# Swapping residues in an antibody Fv against ATP synthase subunit F

The target is A-type ATP synthase subunit F from Methanococcus maripaludis.

Target sequence: MRIGVVGDPDVVVGFRLAGLTDVYEVKSPEQAAKAIEELNNNSEIGLIITTERIGEQIRDSISGVKKIVVEVPDKNGPIVRENDPVKVLVRNAVGVDIK

Starting Fv, numbered sequentially along each chain: VH: QVQLVQSGAEVKKPGSSVKVSCKASGGTFRNLVLSWVRQAPGQGLEWMGWIIVLVGMANYAQKFQGRVIITADESSNTAYMELNSLKSEDTAVYYCAKHPSKRDGDTLYISLNLPSIWGQGTMVTVSS VL: DIVLTQTPLSLPVSLGDQASISCRSSQSLLSEYGTTRLHWYLQKPGQSPKLLIYKVSNRFSGVPDRFSGSGSGTDFTLKISRVEAEDLGVYFCSQSVSISSVTFGAGTKLELK

Predicted starting complex, target first:
Amino acid sequence: MRIGVVGDPDVVVGFRLAGLTDVYEVKSPEQAAKAIEELNNNSEIGLIITTERIGEQIRDSISGVKKIVVEVPDKNGPIVRENDPVKVLVRNAVGVDIK
Amino acid sequence: QVQLVQSGAEVKKPGSSVKVSCKASGGTFRNLVLSWVRQAPGQGLEWMGWIIVLVGMANYAQKFQGRVIITADESSNTAYMELNSLKSEDTAVYYCAKHPSKRDGDTLYISLNLPSIWGQGTMVTVSS
Amino acid sequence: DIVLTQTPLSLPVSLGDQASISCRSSQSLLSEYGTTRLHWYLQKPGQSPKLLIYKVSNRFSGVPDRFSGSGSGTDFTLKISRVEAEDLGVYFCSQSVSISSVTFGAGTKLELK
Repeated sequence: MRIGVVGDPDVVVGFRLAGLTDVYEVKSPEQAAKAIEELNNNSEIGLIITTERIGEQIRDSISGVKKIVVEVPDKNGPIVRENDPVKVLVRNAVGVDIK
Repeated sequence: QVQLVQSGAEVKKPGSSVKVSCKASGGTFRNLVLSWVRQAPGQGLEWMGWIIVLVGMANYAQKFQGRVIITADESSNTAYMELNSLKSEDTAVYYCAKHPSKRDGDTLYISLNLPSIWGQGTMVTVSS
Repeated sequence: DIVLTQTPLSLPVSLGDQASISCRSSQSLLSEYGTTRLHWYLQKPGQSPKLLIYKVSNRFSGVPDRFSGSGSGTDFTLKISRVEAEDLGVYFCSQSVSISSVTFGAGTKLELK
């Protein structure tokens, strides 16, 4: 079971640095919709990490997503992100199957 | 309707480790996101980390990075928090808590870092 | 880390009173998307915490409508329009702006005069 990530540049950079490959950087609703559609159609993807903004877009305009969607803060939250390295978060998901 | 039942109280010596369990019922365990939060006597709440059970991905508060390991076992519907190199300052009640979820059609949405349903807590006392 | 400062630390009331609890953040929690991740919990004596209000003003399932939340930026308020005995306990505000950081206020104890 793999993880897909859809978000703004600041969100996705950390996930890429942590080694995730199914990461989509999006700058518009149209790009976000396309990324979600591709992830939803990928049977290896069981979980999508995205922002609250994109989650609302999924609910409002994109139907048939059959995945778990974990919503995180948007990139426009507090500017201080140095002590919140996404890298640590993703390393455990890639390297260890605790199940 | 998810219920979280935690393991019993423990007394530990400084330098040792503790592993607290959190057994879930009344839902689909693999779909959970769980946090661990502690409360020292007479003190406020400290978030320790979370785990996304489906993929086994955990994330930790900076303060606990390197000392805490959060895991989940789907075969027993149980999550674990292990805290190493215990000090007297680690004396606290340790809680597991579920992040809220909402199903909309075939999609399950989970709001990260919003613990909502909490276990009963596990007292861990660290003393010589 | 974002520090949350609650006032007052103790709030003596009579049943039926209105109650108001303040939470101030060391940094603005304002978001351009309009989602502010400021939450409220109640811990009754001898119990684990329970979520009351999430994202400033949304009542969690089963929470009575006498509870309301408001605020923006750095200043947030929880109000109880008519205090009942079951409302006594310690109230915590919490913020979850970052995926790797959740912090809580020190708590406000709501107790009988």

All structures and binding effects here are computed, and none has been tested by experiment.

## VL T35S

Does VL T35S impair binding to the target? No, it improves predicted binding and becomes the running best. Serine, like threonine, only grazes target Glu52, so the local contact does not explain the gain. The pose shifts, bringing VL Ile99 against target Phe15, while VH Trp50, Met57 and Asn59 leave target Leu89.

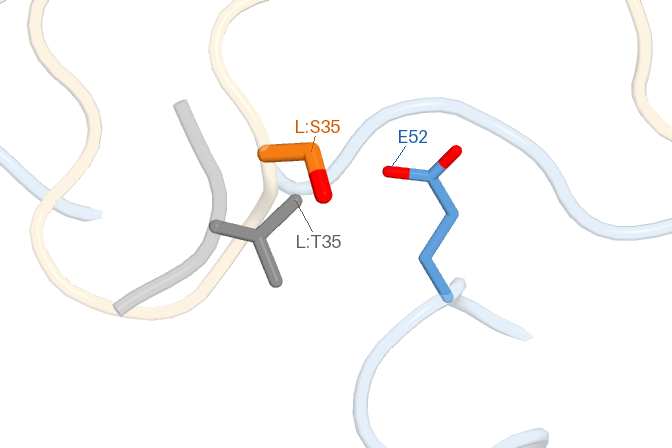
VL T35S beside target Glu52, with the old side chain gray, the new one orange and the target blue. Each close-up shows one of several predicted models, with close polar atoms joined by dashes; the text goes by what most predictions agree on, which may be fewer bonds.

## VH A58Y and VL S28W/E32Q

Should VH A58Y with VL S28W/E32Q be avoided? Yes, predicted binding drops sharply. Beforehand, VH Ala58 and VL Glu32 only brush the target, and VL Ser28 has no lasting contact. The new aromatic rings may crowd the rim of the interface, but this candidate cannot be placed reliably, leaving the cause open.

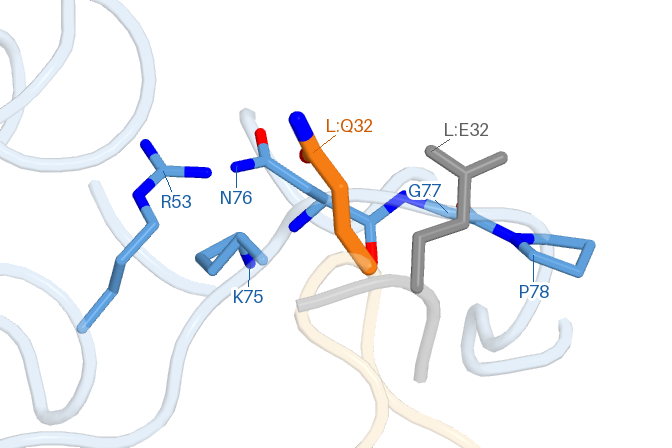
VL E32Q, overlaid on the earlier pose, with target Arg53 and Lys75 through Pro78.

## VH K102W and VL V97T

Is VH K102W with VL V97T a help, a hindrance or neither? A predicted help, and both swaps carry forward. VH Lys102 has no regular partner, whereas tryptophan rests against target Glu71. VL Thr97 trades valine's glancing contacts for packing against target Asn76, a plausible match for a small polar residue. VH Asp106 also gains a salt bridge to target Lys66. Either swap could account for the benefit.

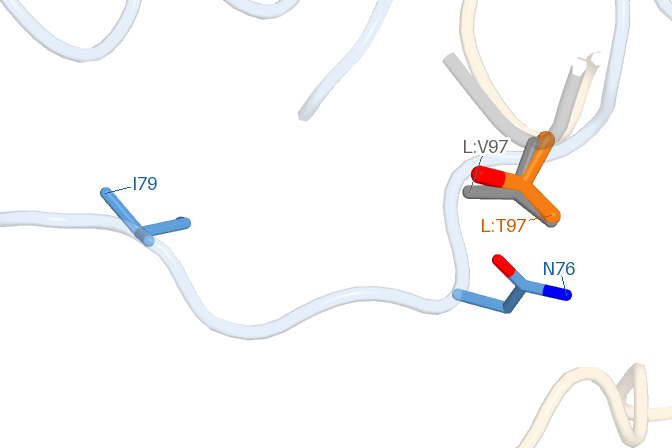
VL V97T with target Asn76 and Ile79.

## VH M57F

For binding, is VH M57F an upgrade or a downgrade? A predicted downgrade, so methionine stays. Both side chains lie against target Ile3, but the pose moves. The rigid ring may fit this CDR-H2 site less easily in the present design, though the contacts show no clear cause.

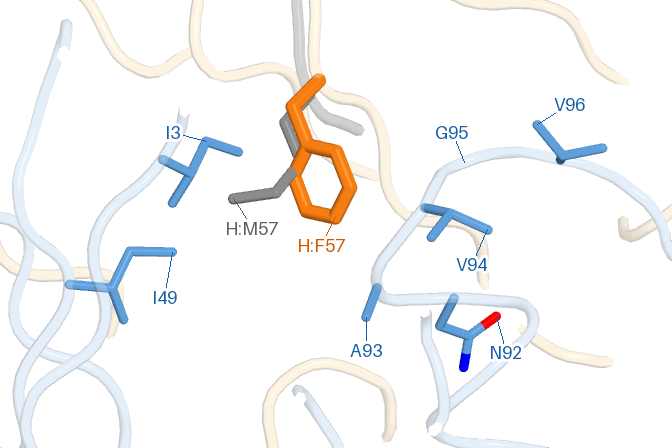
VH M57F with target Ile3, Ile49 and Asn92 through Val96.

## VL I99L

Does VL I99L impair binding? Yes, modeled binding is impaired, and isoleucine stays. Leucine keeps this CDR-L3 position's contact with target Val72 and adds Pro73. Its different branching may cause the accompanying shift in pose, but the contacts alone do not explain the loss.

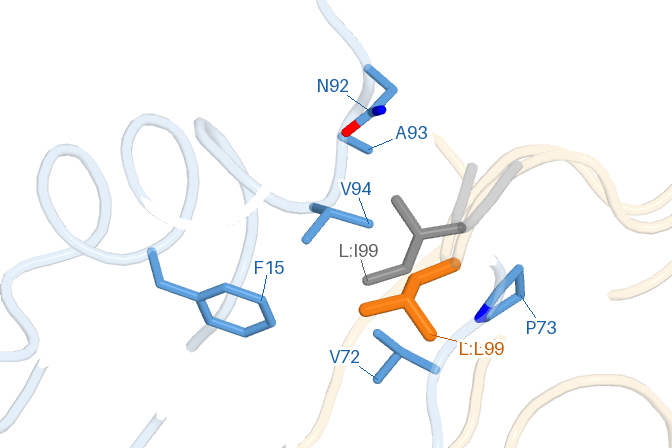
VL I99L with target Phe15, Val72, Pro73 and Asn92 through Val94.

## VH G56R/L112Y and VL S96D

Should VH G56R/L112Y with VL S96D be avoided? Yes, predicted binding falls steeply, and no dependable pose emerges. In the running best, VH Leu112 nestles against target Val70 and Val72 and forms a backbone hydrogen bond with Glu71, while VH Gly56 and VL Ser96 make little or no contact. Tyrosine may be too large there, though the added charges could also matter.

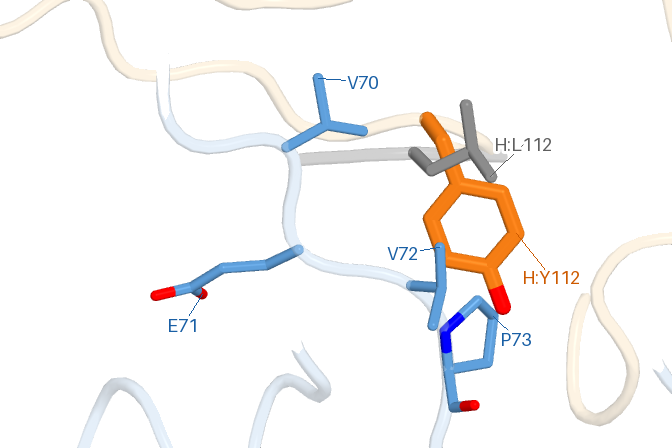
VH L112Y, overlaid on the earlier pose, with target Val70 through Pro73.

## VH L112E

What is the verdict on VH L112E: help, hindrance or neither? A major predicted hindrance, so leucine stays. Packing against target Val70 and Val72 disappears, along with the backbone bond to Glu71. The Fv sits differently, with glutamate just skimming target Pro73. A carboxylate is costly to bury against valines, which probably explains the loss.

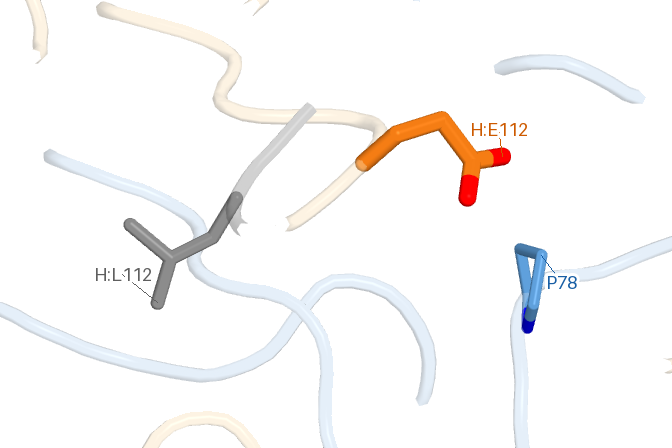
VH L112E with target Pro78, the old binder overlaid on the new pose.

## VH Y109W and VL L30V/R37N

Is VH Y109W with VL L30V/R37N an upgrade or a downgrade? A predicted upgrade, and this candidate becomes the running best. VH Trp109 keeps tyrosine's contacts with target Arg59, Val69 and Glu71 and also reaches Gly55 and Ile62. Its larger ring seems to fill the space between helix and strand more fully.

VL Asn37 replaces arginine's salt bridge to target Glu52 with a hydrogen bond and gives up Pro73. VL Val30 makes only faint contact, but nearby VL Ser28 and Glu32 gain backbone hydrogen bonds to target Asn76 and Lys75, respectively. No single swap can take the credit.

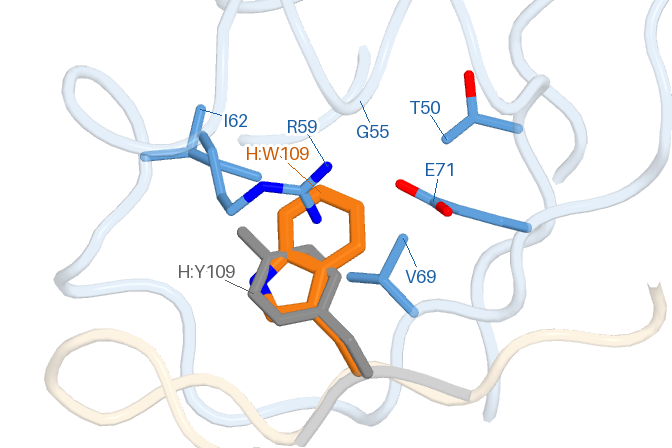
VH Y109W with target Thr50, Gly55, Arg59, Ile62, Val69 and Glu71.

## VH M57F in the VH Trp109 background

Does VH M57F impair binding in this setting? No; predicted binding is left about intact, and the running best keeps methionine. Either residue again meets target Ile3. VL Ile99 gains target Phe15, while VL Glu32 loses its backbone bond and salt bridge to target Lys75, and these changes may offset each other. The cost of phenylalanine appears to depend on the rest of the design.

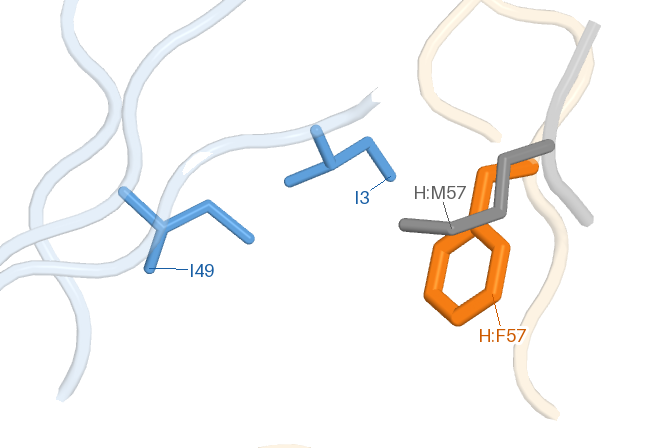
VH M57F with target Ile3 and Ile49.

## VL N37R/S100T

Should VL N37R/S100T be avoided? Yes, computed binding drops a long way. The local contacts look attractive: VL Arg37 forms salt bridges with target Glu52 and Asp74, and VL Thr100 meets target Val88. As the pose shifts, however, VH Asp106 and Thr107 lose hydrogen bonds to the target backbone at Ser63 and Ile62, respectively. Loosening CDR-H3 may cost more than the salt bridges return.

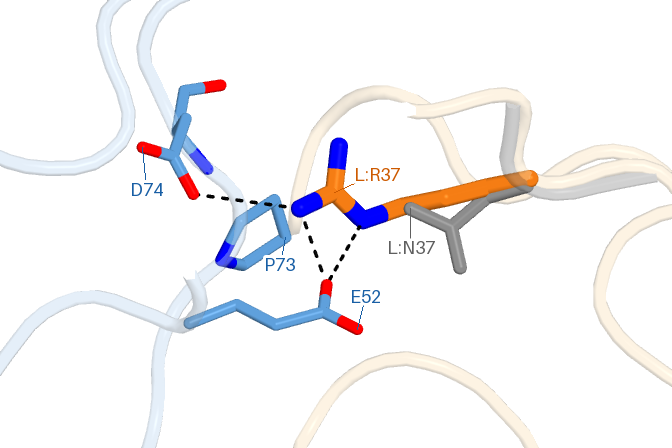
VL N37R with target Glu52, Pro73 and Asp74, the old binder overlaid on the new pose.

## VH S111D/N113I and VL S31G

Does VH S111D/N113I with VL S31G help, hinder or do neither? It is predicted to hinder greatly and is set aside, with no trustworthy pose to inspect. Isoleucine cannot supply a side-chain hydrogen bond to target Glu52, the partner of VH Asn113. VH Asp111 would put negative charge near target Glu71, and glycine trims VL Ser31 where it meets target Asp74. Any of these could contribute.

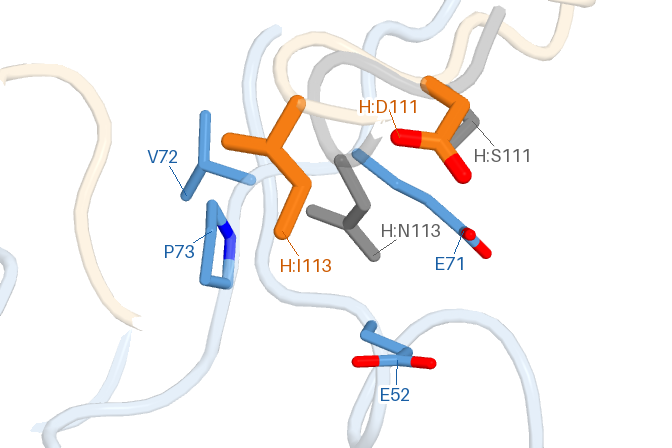
VH S111D/N113I, overlaid on the earlier pose, with target Glu52 and Glu71 through Pro73.

## VH V55L

Is the VH V55L candidate an upgrade or a downgrade? A modeled downgrade, so valine stays. Leucine touches the same target residues, Ile3 and Leu47, but neighboring VH Ile52 loses its hold on Leu47. The longer side chain may displace its neighbor on this hydrophobic patch.

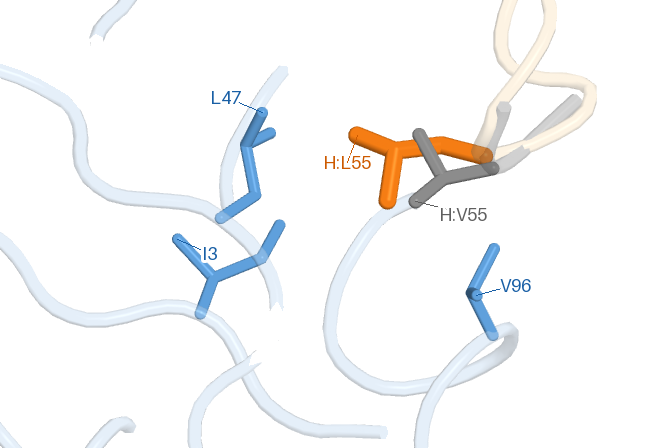
VH V55L with target Ile3, Leu47 and Val96, the old binder overlaid on the new pose.

## VH T107W/N113L

Does VH T107W/N113L impair binding? Yes, predicted binding is severely impaired, and neither swap is kept. VH Thr107 hydrogen-bonds to the target backbone at Ile62, Ser63 and Val65 while tucking against Val65 and Val69. Tryptophan is much bulkier and lacks the hydroxyl, and leucine lacks the amide that VH Asn113 offers target Glu52. Both are plausible causes, but the candidate's pose is too uncertain to tell.

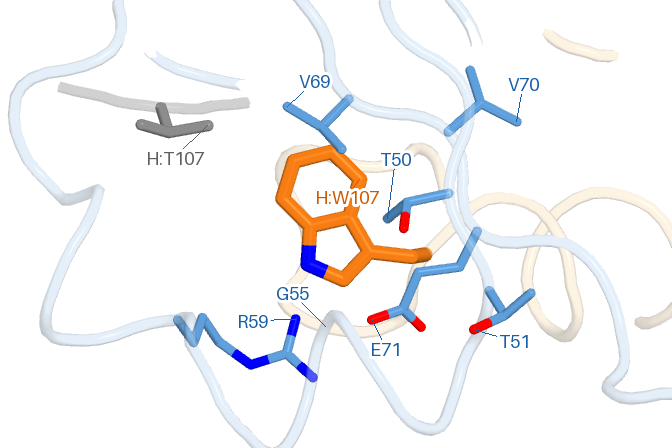
VH T107W, overlaid on the earlier pose, with target residues including Gly55, Arg59 and Val69.

## VH V55W and VL S98E

Should VH V55W with VL S98E be avoided? Yes, expected binding is far weaker. VH Trp55 keeps target Ile3 but leaves Leu47 for Met1 and Gly46, while VH Ile52 and Met57 lose target Leu47 and Ile3, respectively. VL Glu98 only skirts target Pro73 and Lys75. As with VH V55L, extra bulk seems to disturb CDR-H2 packing, although the glutamate may share the blame.

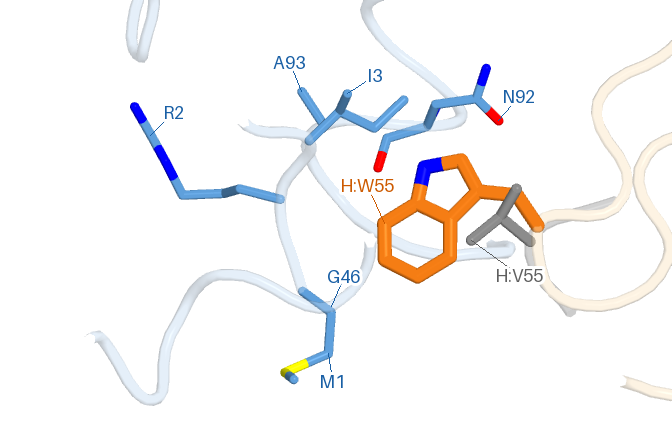
VH V55W with target residues including Met1, Ile3 and Gly46, the old binder overlaid on the new pose.

## VH P100K and VL E32R/S100T

What is the verdict on VH P100K with VL E32R/S100T? A predicted help, and all three swaps join the running best. VL Glu32 forms a salt bridge with target Lys75 but sits near the like-charged target Asp10. Arginine pairs with Asp10 instead and keeps the backbone bond to Lys75. Target Glu52 gains a hydrogen bond from VL Ser35 and loses that from VH Asn113.

Neither VH Lys100 nor VL Thr100 holds a contact, so the charge reversal is the most visible explanation, though it is not tested alone. Threonine's presence here also suggests that arginine is the likelier problem in VL N37R/S100T.

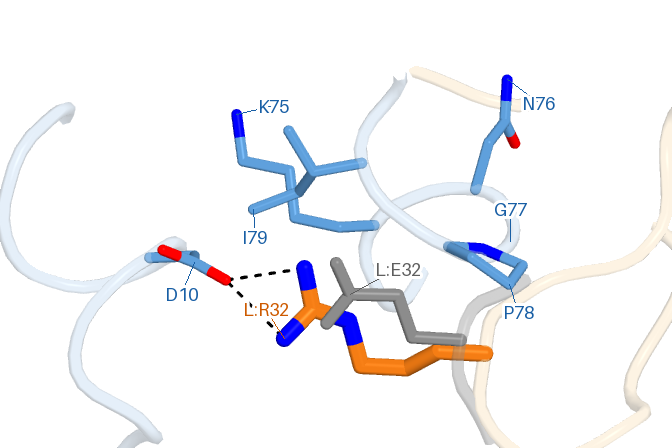
VL E32R with target Asp10 and Lys75 through Ile79.

## VH I52T/L112N and VL Y33F

Is VH I52T/L112N with VL Y33F an upgrade or a downgrade? A large predicted downgrade, leaving the running best unchanged. VH Thr52 still meets target Leu47, and VL Phe33 still meets target Arg53 and Asp74. VH Asn112 keeps target Val72 but loses Val70 and the backbone bond to Glu71. This echoes VH L112E and suggests that polarity is unwelcome there, without clearing the other swaps.

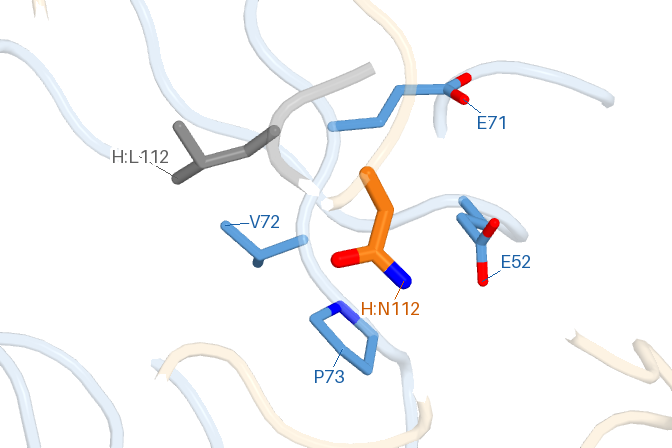
VH L112N with target Glu52 and Glu71 through Pro73, the old binder overlaid on the new pose.

## VH M57R/W102L/T107P

Does VH M57R/W102L/T107P impair binding? Yes, modeled binding suffers heavily, and the candidate is dropped. VH Pro107 loses threonine's whole network around target Ile62, Ser63 and Val65, probably because proline has neither a hydroxyl nor a backbone NH. VH Arg57 leaves target Ile3 for Asn92 and Gly95, while VH Leu102 retains target Arg59 and Glu71. With both CDR-H2 and CDR-H3 disturbed, the damage cannot be assigned to one swap.

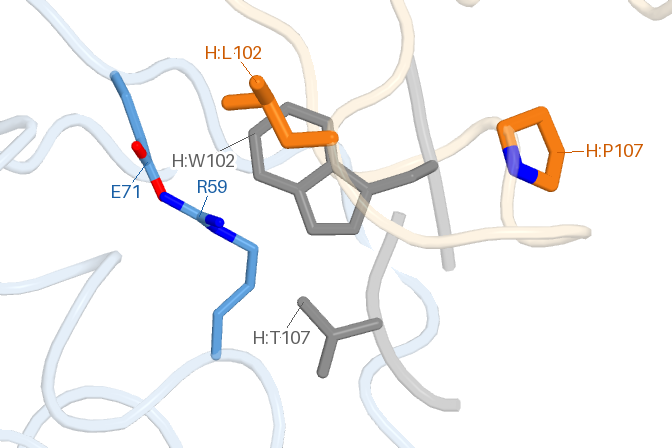
VH W102L/T107P with target Arg59 and Glu71, the old binder overlaid on the new pose.

## The final design and what the predictions favor

The overall best carries VH P100K/K102W/Y109W and VL L30V/E32R/T35S/R37N/V97T/S100T, and is predicted to bind far better than the starting Fv.

Final sequence: VH: QVQLVQSGAEVKKPGSSVKVSCKASGGTFRNLVLSWVRQAPGQGLEWMGWIIVLVGMANYAQKFQGRVIITADESSNTAYMELNSLKSEDTAVYYCAKHKSWRDGDTLWISLNLPSIWGQGTMVTVSS VL: DIVLTQTPLSLPVSLGDQASISCRSSQSLVSRYGSTNLHWYLQKPGQSPKLLIYKVSNRFSGVPDRFSGSGSGTDFTLKISRVEAEDLGVYFCSQSTSITSVTFGAGTKLELK

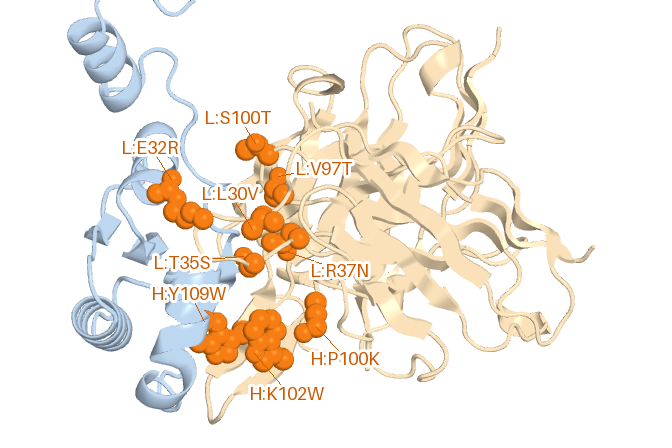
The whole final complex, with the target pale blue, the binder pale orange and side chains that differ from the start as orange spheres.

The predictions favor a CDR-H3 that runs along the target's strand, with VH Leu108, Ile110 and Leu112 bonding to the backbone of target Val69 and Glu71. They favor hydrophobic leucine at VH 112 and small, hydrogen-bonding threonine at VH 107. Tryptophans at VH 102 and 109, each introduced alongside other swaps, cover target Arg59 and Glu71.

On the patch around target Ile3 and Leu47, the predictions prefer compact valine at VH 55 and find no gain from replacing VH Met57 with phenylalanine. Isoleucine fares better than leucine at VL 99, against target Val72. The target's acidic residues appear to suit polar or positive partners: VL Ser35, Asn37 and Lys55 for target Glu52, and VL Arg32 for target Asp10.

The predictions argue against burying charge at VH 112 and enlarging VH 55. Less directly, they discourage replacing VH Thr107, making VH Asn113 hydrophobic, or gaining salt bridges at the expense of CDR-H3's hydrogen bonds to the target backbone.